The target was an acyl carrier protein from Streptomycetaceae.

Target sequence: MTEQQLTAYLVEFIADILDLPPGEVGTDVPLEYLGVDSATALVLVTCLSEYLRREVRPVEVFDHPSVQELAEHLAGPVSEGAGAA

Starting antibody Fv, numbered sequentially along each chain: VH: QVQLVQSGAEVKKPGSSVKVSCKTSGGTFINSPINWVRQAPGQGPEWMGRVLPVIGKTNYAQKFQGRITITADKSTSTAYMELSSLTSEDTAIYYCARETYEYYGRSLDYWGQGTLVTVSS VL: QSVLTQPPSASGTPGQRVTISCSGSSSKVDDLGINWYQHLPGTAPKLLMSSNDKRASGVPARFSGSKSGTSASLAISGLRSEDEADYYCASFDDGSRGFVFGGGTKLTVL

Co-folded model of the target and the binder:
Amino acid sequence: MTEQQLTAYLVEFIADILDLPPGEVGTDVPLEYLGVDSATALVLVTCLSEYLRREVRPVEVFDHPSVQELAEHLAGPVSEGAGAA
Amino acid sequence: QVQLVQSGAEVKKPGSSVKVSCKTSGGTFINSPINWVRQAPGQGPEWMGRVLPVIGKTNYAQKFQGRITITADKSTSTAYMELSSLTSEDTAIYYCARETYEYYGRSLDYWGQGTLVTVSS
Amino acid sequence: QSVLTQPPSASGTPGQRVTISCSGSSSKVDDLGINWYQHLPGTAPKLLMSSNDKRASGVPARFSGSKSGTSASLAISGLRSEDEADYYCASFDDGSRGFVFGGGTKLTVL
């Protein structure tokens, strides 16, 4: 998965679950400012894990709290440090 | 390969309801909205509604509000569309289609084979 | 009804280039992008193009898409008899969170 594909997925998915126009999902804005609360973040983690066919942990979202940061993280190899936290 | 398989053709009387199923295989179910589109004879396709299976969130075209119910069963990877208070104007082929976010914008990348619903007295 | 407008028919001979138009608002064409679907009678519709000009997997390169202002276009070069079908443009609508379809264009290959 490319960073660009992941960004598109995150923007559209967040727009869907929060009932926002996709253009209002700023990629450099903290997820909490978009309205992503703890419950929404857990749904996001579940869907990302299935989409990527690997475990995505909640800590990965907390450590990368914007669409841009999360997409960059998820596009890279699985981080050894993220799983340890 | 992603595949959507719909239930068989139905003949219904005016005033009754129809429920069409759409079973998906070969891809993810909970991540992809399932849309329902119908096409009446001599007309273009008409979007009816959608469901996002992970949370069961639905959106319906205003024309069908109050008559349509779309659901998703995650355990069987099956979406359902129920349309009530049928009239002859509801005679059409009903399609389910998978929505994808993976291309820039949104598109319906895989479609079911269609279910003919005939409403006659 | 549809807010996307297509000519009801188009025709060409084998080997020609045919263009099918889809007129909408700038928000449909520029912001959300236009998808194109091919519908052969008796089969499921097939995605040809997304986002105006992105060809779907397995679609021959002789199919192409473009946009200009409030219009999008599907072009078919090297027209073949197998291209005889109904063609629909569609767009995602932010408000309804659903799809809006054009009325369709019946392409006849003479």

All structures and binding outcomes here were computer predictions, not measurements.

In the first step, heavy R50L, L52F and Y104E gave a predicted affinity loss against the starting baseline. Heavy R50, in CDR-H2, had formed a salt bridge with target D16, whereas heavy L52 only grazed the target and heavy Y104 made no consistent contact. The variant could not be placed reliably, plausibly because leucine cannot pair with an acid.

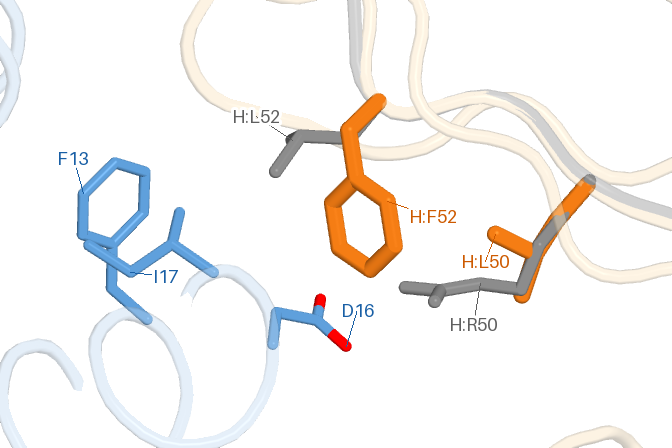
Heavy L52F and R50L, overlaid on the baseline pose near target F13, D16 and I17, with old side chains gray, new ones orange and target residues blue. Here and below, any dashes link polar atoms that lie close in one sampled model; the text follows the consensus of the predictions, so the two can differ.

Where heavy R50N, heavy K57Y and light R97Y were made, predicted affinity slipped. Heavy R50 and light R97 had paired with target D16, and heavy K57 with target D19. All the replacements were neutral and no dependable pose emerged, suggesting that this acidic patch needed positive partners.

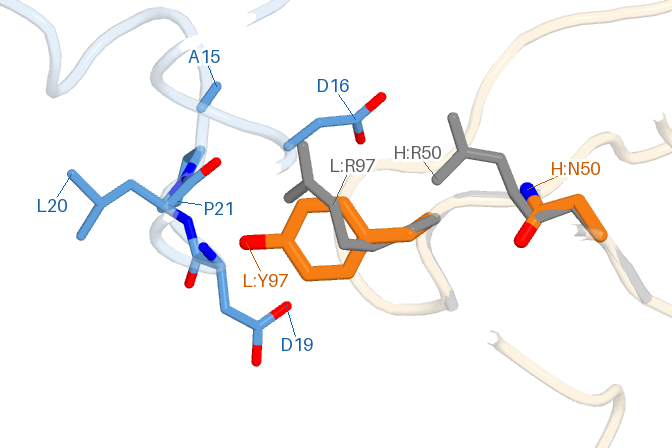
Light R97Y and heavy R50N, overlaid on the baseline pose near target D16, D19 and L20.

Heavy N31S, V54I and T100E placed predicted binding far above the baseline and were carried forward. In CDR-H1, heavy S31 gave up the asparagine's hydrogen bond to the target C47 backbone but bonded to target E50, as did the backbones of heavy F29 and I30. Heavy E100 reached target Y51 with a new hydrogen bond, while heavy I54 kept target V43 and C47 but lost F13. Closer polar pairing with this target helix probably helped, though no change was isolated.

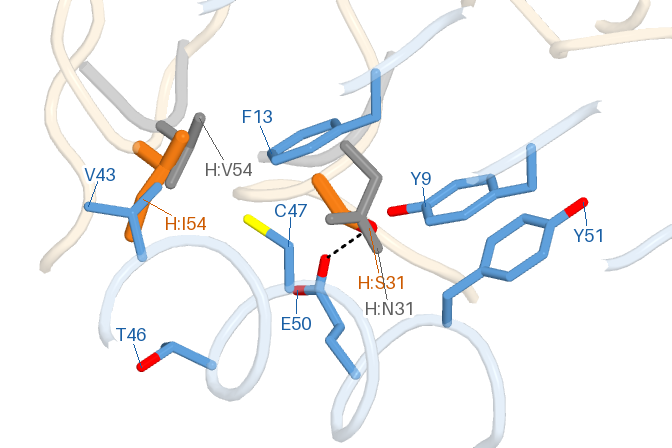
Heavy N31S and V54I beside target F13, V43, C47 and E50.

The heavy R50N and R106Y variant greatly underperformed the baseline in predicted binding. Heavy R106, in CDR-H3, had formed salt bridges with target E12 and D16. The antibody now adopted a different pose, with heavy Y106 against target E32 and Y33 and heavy N50 disengaged. The arginines had apparently anchored the original orientation.

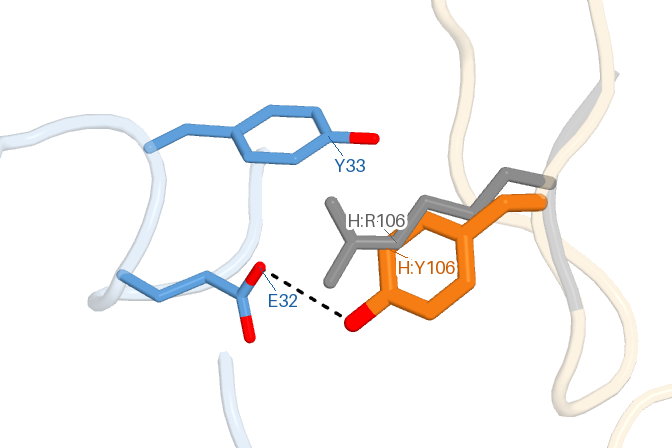
Heavy R106Y near target E32 and Y33, with the old binder overlaid on the new pose.

Heavy I30T, heavy Y101F and light R97Y produced a large predicted affinity loss. Heavy T30 withdrew from target E50, and heavy F101, lacking a hydroxyl, lost the hydrogen bond to target D16. Light Y97 bonded to the target backbone but could not replace the arginine's salt bridges with target D16 and D19. Bonds from heavy F29 and E100 also disappeared, so the cost was probably shared.

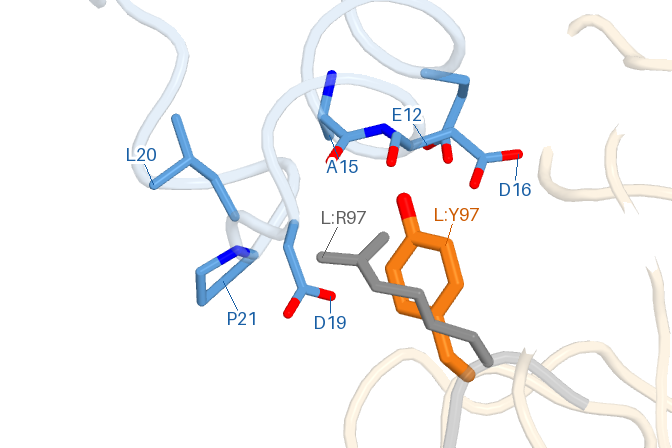
Light R97Y beside target A15, D16, D19 and L20.

With heavy I54V, E102L and Y103E, predicted affinity climbed, setting a new baseline. The restored heavy V54 regained target F13, and heavy Y101 settled against target D16, although heavy E100 lost its bond to target Y51. Heavy positions 102 and 103 stayed peripheral, near target A8. Valine may have fitted the hydrophobic patch better, but the contacts explained the gain only partly.

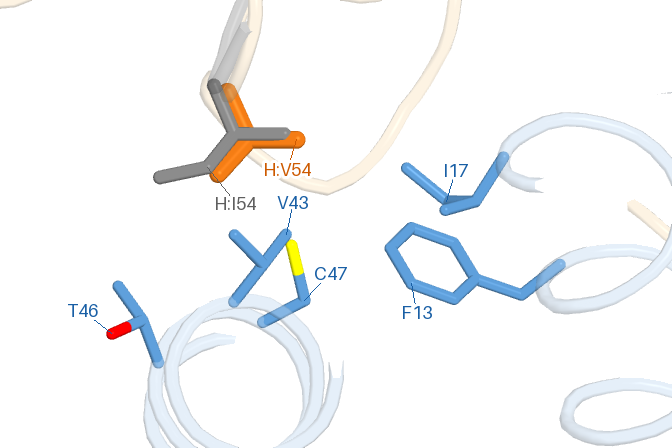
Heavy I54V beside target F13, V43 and C47.

Heavy S32L and light D94M put predicted binding above the baseline and were retained. Where the serine had made no lasting contact, heavy L32 rested against target Y9 and Y51, and heavy E100 recovered its bond to that second tyrosine. Light M94, in CDR-L3, lay against target P22 as the aspartate had. Both covering the aromatic rings and removing a negative charge near an acidic target could have contributed.

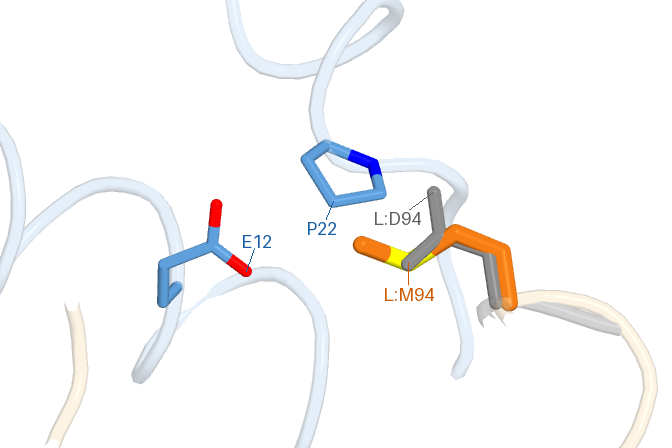
Light D94M near target E12 and P22.

Predicted binding of the heavy L32I, L52V and R106L variant fell far short of the baseline, with no trustworthy pose. Losing the heavy R106 salt bridges to target E12 and D16 was a likely cause. However, the beta-branched replacements might also have disturbed the fit of heavy L32 against target Y9 and Y51, and of heavy L52 against target F13.

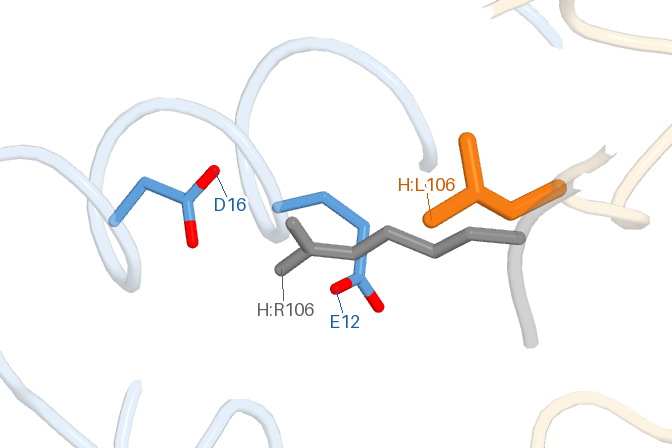
Heavy R106L, overlaid on the baseline pose near target E12 and D16.

Heavy P33N and L102M led to a large predicted affinity loss. Neither original residue had more than brushed the target, yet heavy S31 and L32 lost target Y9, and heavy V54 lost target F13. The effect thus seemed indirect, perhaps because the rigid proline had held CDR-H1 in shape.

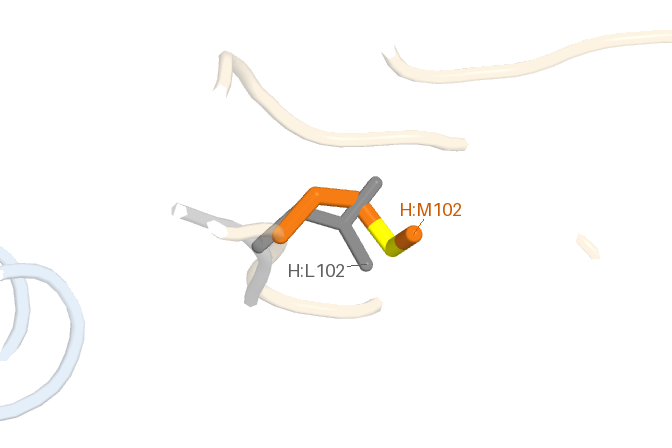
Heavy L102M, with the old binder overlaid on the new pose and no target residue close enough to be drawn.

When heavy S31A, I55Y and Y101A were introduced, predicted affinity dropped sharply. Heavy A31 no longer bonded to target E50. Heavy Y101 had spanned target Y9, E12, F13 and D16, but alanine reached only target E12. Heavy Y55 kept the isoleucine's contacts with target I17 and V43, making the two truncations the likelier causes.

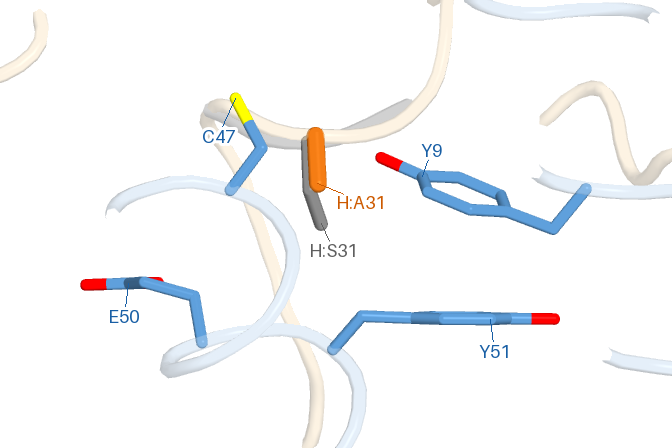
Heavy S31A beside target Y9, C47, E50 and Y51.

Heavy G26L, V54S and E100T left predicted binding below the baseline. Heavy S54, small and polar, only skimmed target F13, V43 and C47, which valine had covered. Heavy T100 no longer reached target Y51, while heavy position 26 remained marginal beside target R53. Reduced hydrophobic contact and the missing hydrogen bond to the tyrosine probably accounted for the decline.

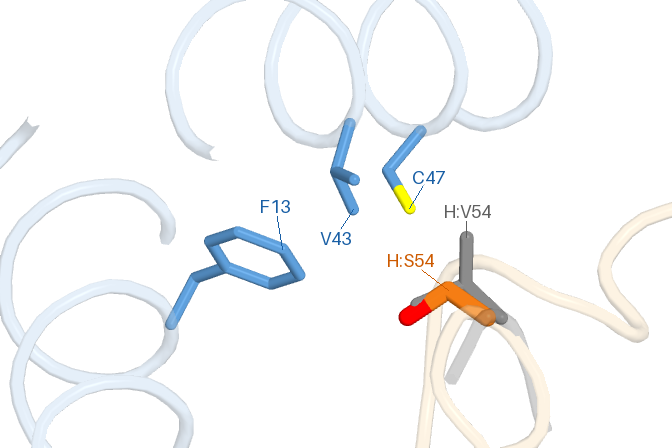
Heavy V54S beside target F13, V43 and C47.

The variant with heavy F29I, heavy E99S and light R97G trailed the baseline widely in predicted binding. Heavy I29 kept the backbone bond to target E50, and heavy S99 removed a negative charge near target D16. Light G97, however, forfeited the salt bridge to target D16 and the bonds to the target A15 and L20 backbone. Heavy S31 and L32 also lost target Y9. These losses apparently outweighed both the charge relief and a new salt bridge from heavy K57 to target D16.

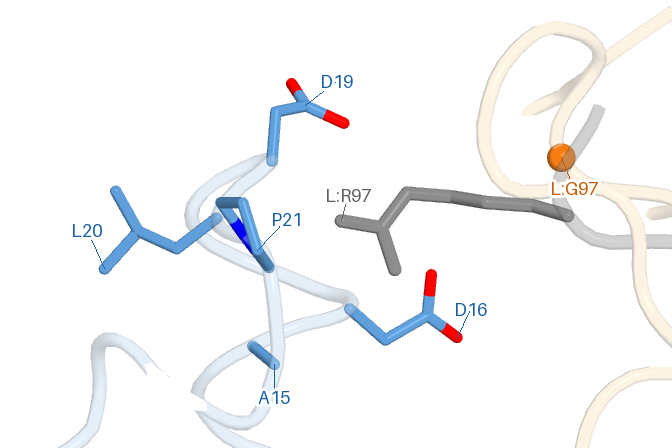
Light R97G beside target A15, D16, D19 and L20.

Heavy I55A, heavy E100D and light R97G resulted in a large predicted affinity loss. Light G97 again made no stable contact, and heavy K57 again paired with target D16. Heavy A55 lost target V43 and scarcely reached I17, while the shorter heavy D100 bonded to target Y51 without lying against it. Shortening these side chains probably left both acidic and hydrophobic surfaces undercovered.

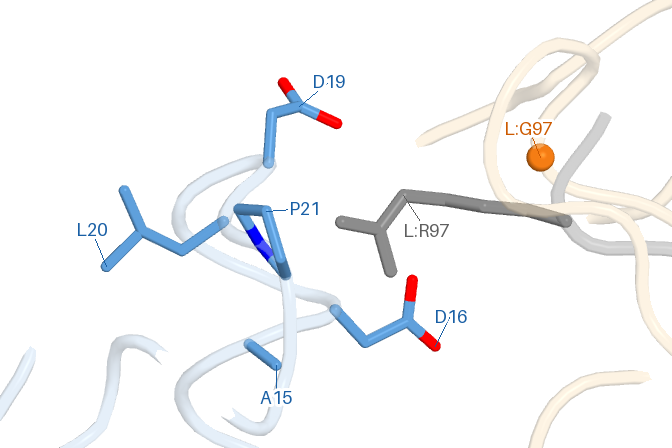
Light R97G near target A15, D16, D19 and L20.

Where heavy T28P, heavy F29S and light R97K were made, predicted affinity was roughly preserved, and the baseline stood. Heavy P28 kept target E50 and Y51, and heavy S29 added a side-chain bond to target E50. Light K97 lost target D19 and L20 but retained the D16 salt bridge and A15 backbone bond. Set against the tyrosine and glycine variants, this suggested that positive charge mattered most at light position 97.

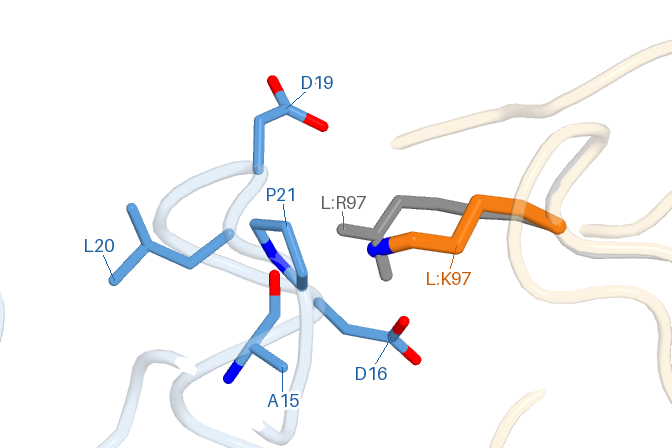
Light R97K beside target A15, D16, D19 and L20.

Heavy I30V, L52I and Y101T put predicted binding far below the baseline. Heavy V30 preserved the contacts with target E50, and heavy I52 shifted from target F13 to D16. Heavy T101, like the earlier alanine, reached only target E12. Its hydroxyl apparently could not serve target D16 without the reach of the aromatic ring.

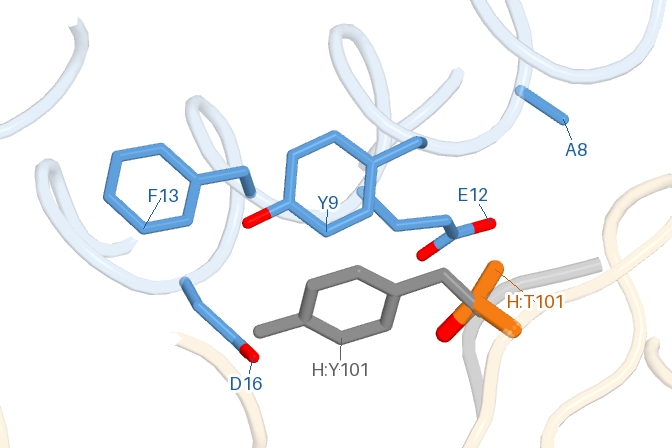
Heavy Y101T beside target Y9, E12, F13 and D16.

Predicted binding of the heavy V54W and E103Q variant roughly paralleled the baseline, which was kept. Heavy W54 exchanged target F13 for T46 while holding V43 and C47, and heavy Q103 gained a hydrogen bond to target Q4. Heavy L52 also lost target F13. Gains and losses seemed to cancel, implying that heavy position 54 had room for a bulky hydrophobic group.

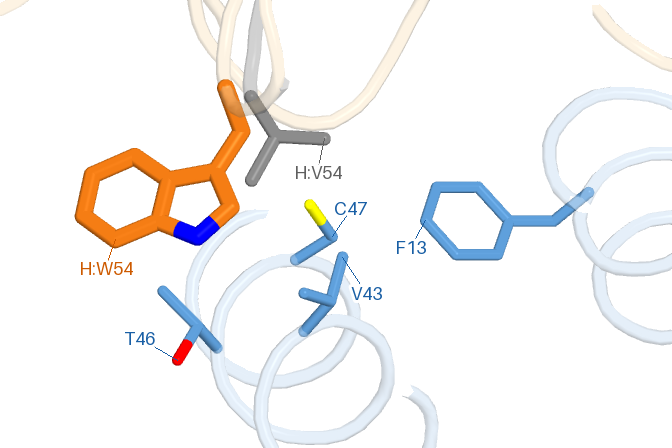
Heavy V54W beside target F13, V43, T46 and C47.

Heavy S31I and R50Y gave a large predicted affinity loss, and the pose became uncertain. Isoleucine brought bulk without a hydroxyl to the close contact with target C47 and E50, while tyrosine removed the salt bridge to target D16. Either could have been responsible.

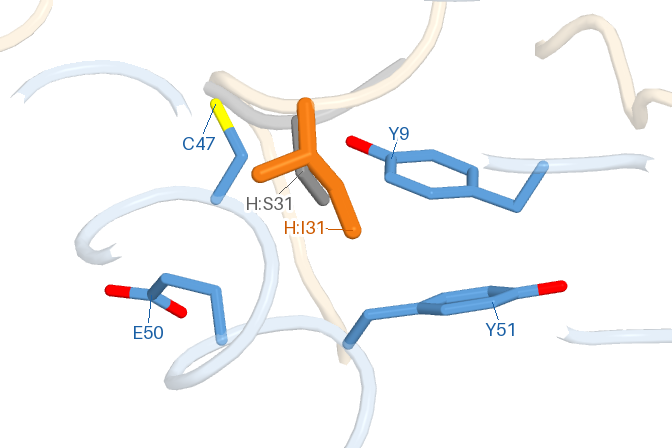
Heavy S31I, overlaid on the baseline pose near target Y9, C47, E50 and Y51.

The best design carried heavy N31S, S32L, T100E, E102L and Y103E with light D94M. It had a confidently modelled interface and far better predicted binding than the start.

Final sequence: VH: QVQLVQSGAEVKKPGSSVKVSCKTSGGTFISLPINWVRQAPGQGPEWMGRVLPVIGKTNYAQKFQGRITITADKSTSTAYMELSSLTSEDTAIYYCAREEYLEYGRSLDYWGQGTLVTVSS VL: QSVLTQPPSASGTPGQRVTISCSGSSSKVDDLGINWYQHLPGTAPKLLMSSNDKRASGVPARFSGSKSGTSASLAISGLRSEDEADYYCASFDMGSRGFVFGGGTKLTVL

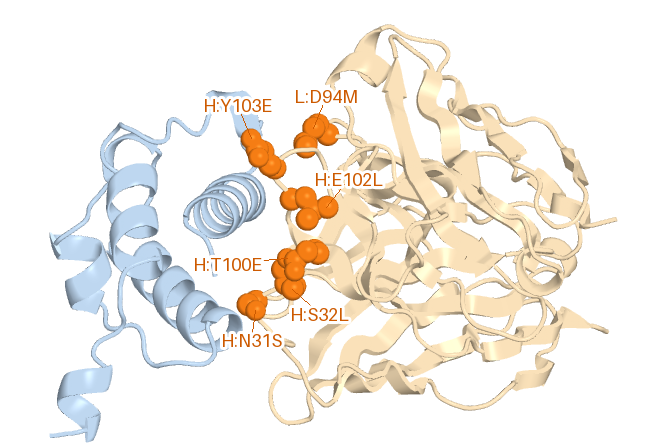
The final complex, with the target pale blue, the binder pale orange and side chains differing from the start as orange spheres.

Overall, the predictions favored positive charge facing target E12, D16 and D19, supplied by heavy R50, K57 and R106 and by arginine or lysine at light position 97. They favored tyrosine at heavy 101, bridging target Y9, F13 and D16, and hydrophobic side chains at heavy 52, 54 and 55 over target F13, I17, V43 and C47. Around target Y9, E50 and Y51, they favored a small hydrogen-bonding residue at heavy 31, leucine at heavy 32 and glutamate at heavy 100. Although changes were always tested in combination, the predictions argued against neutralizing the basic residues, shrinking heavy 54, 55 or 101, and replacing heavy P33.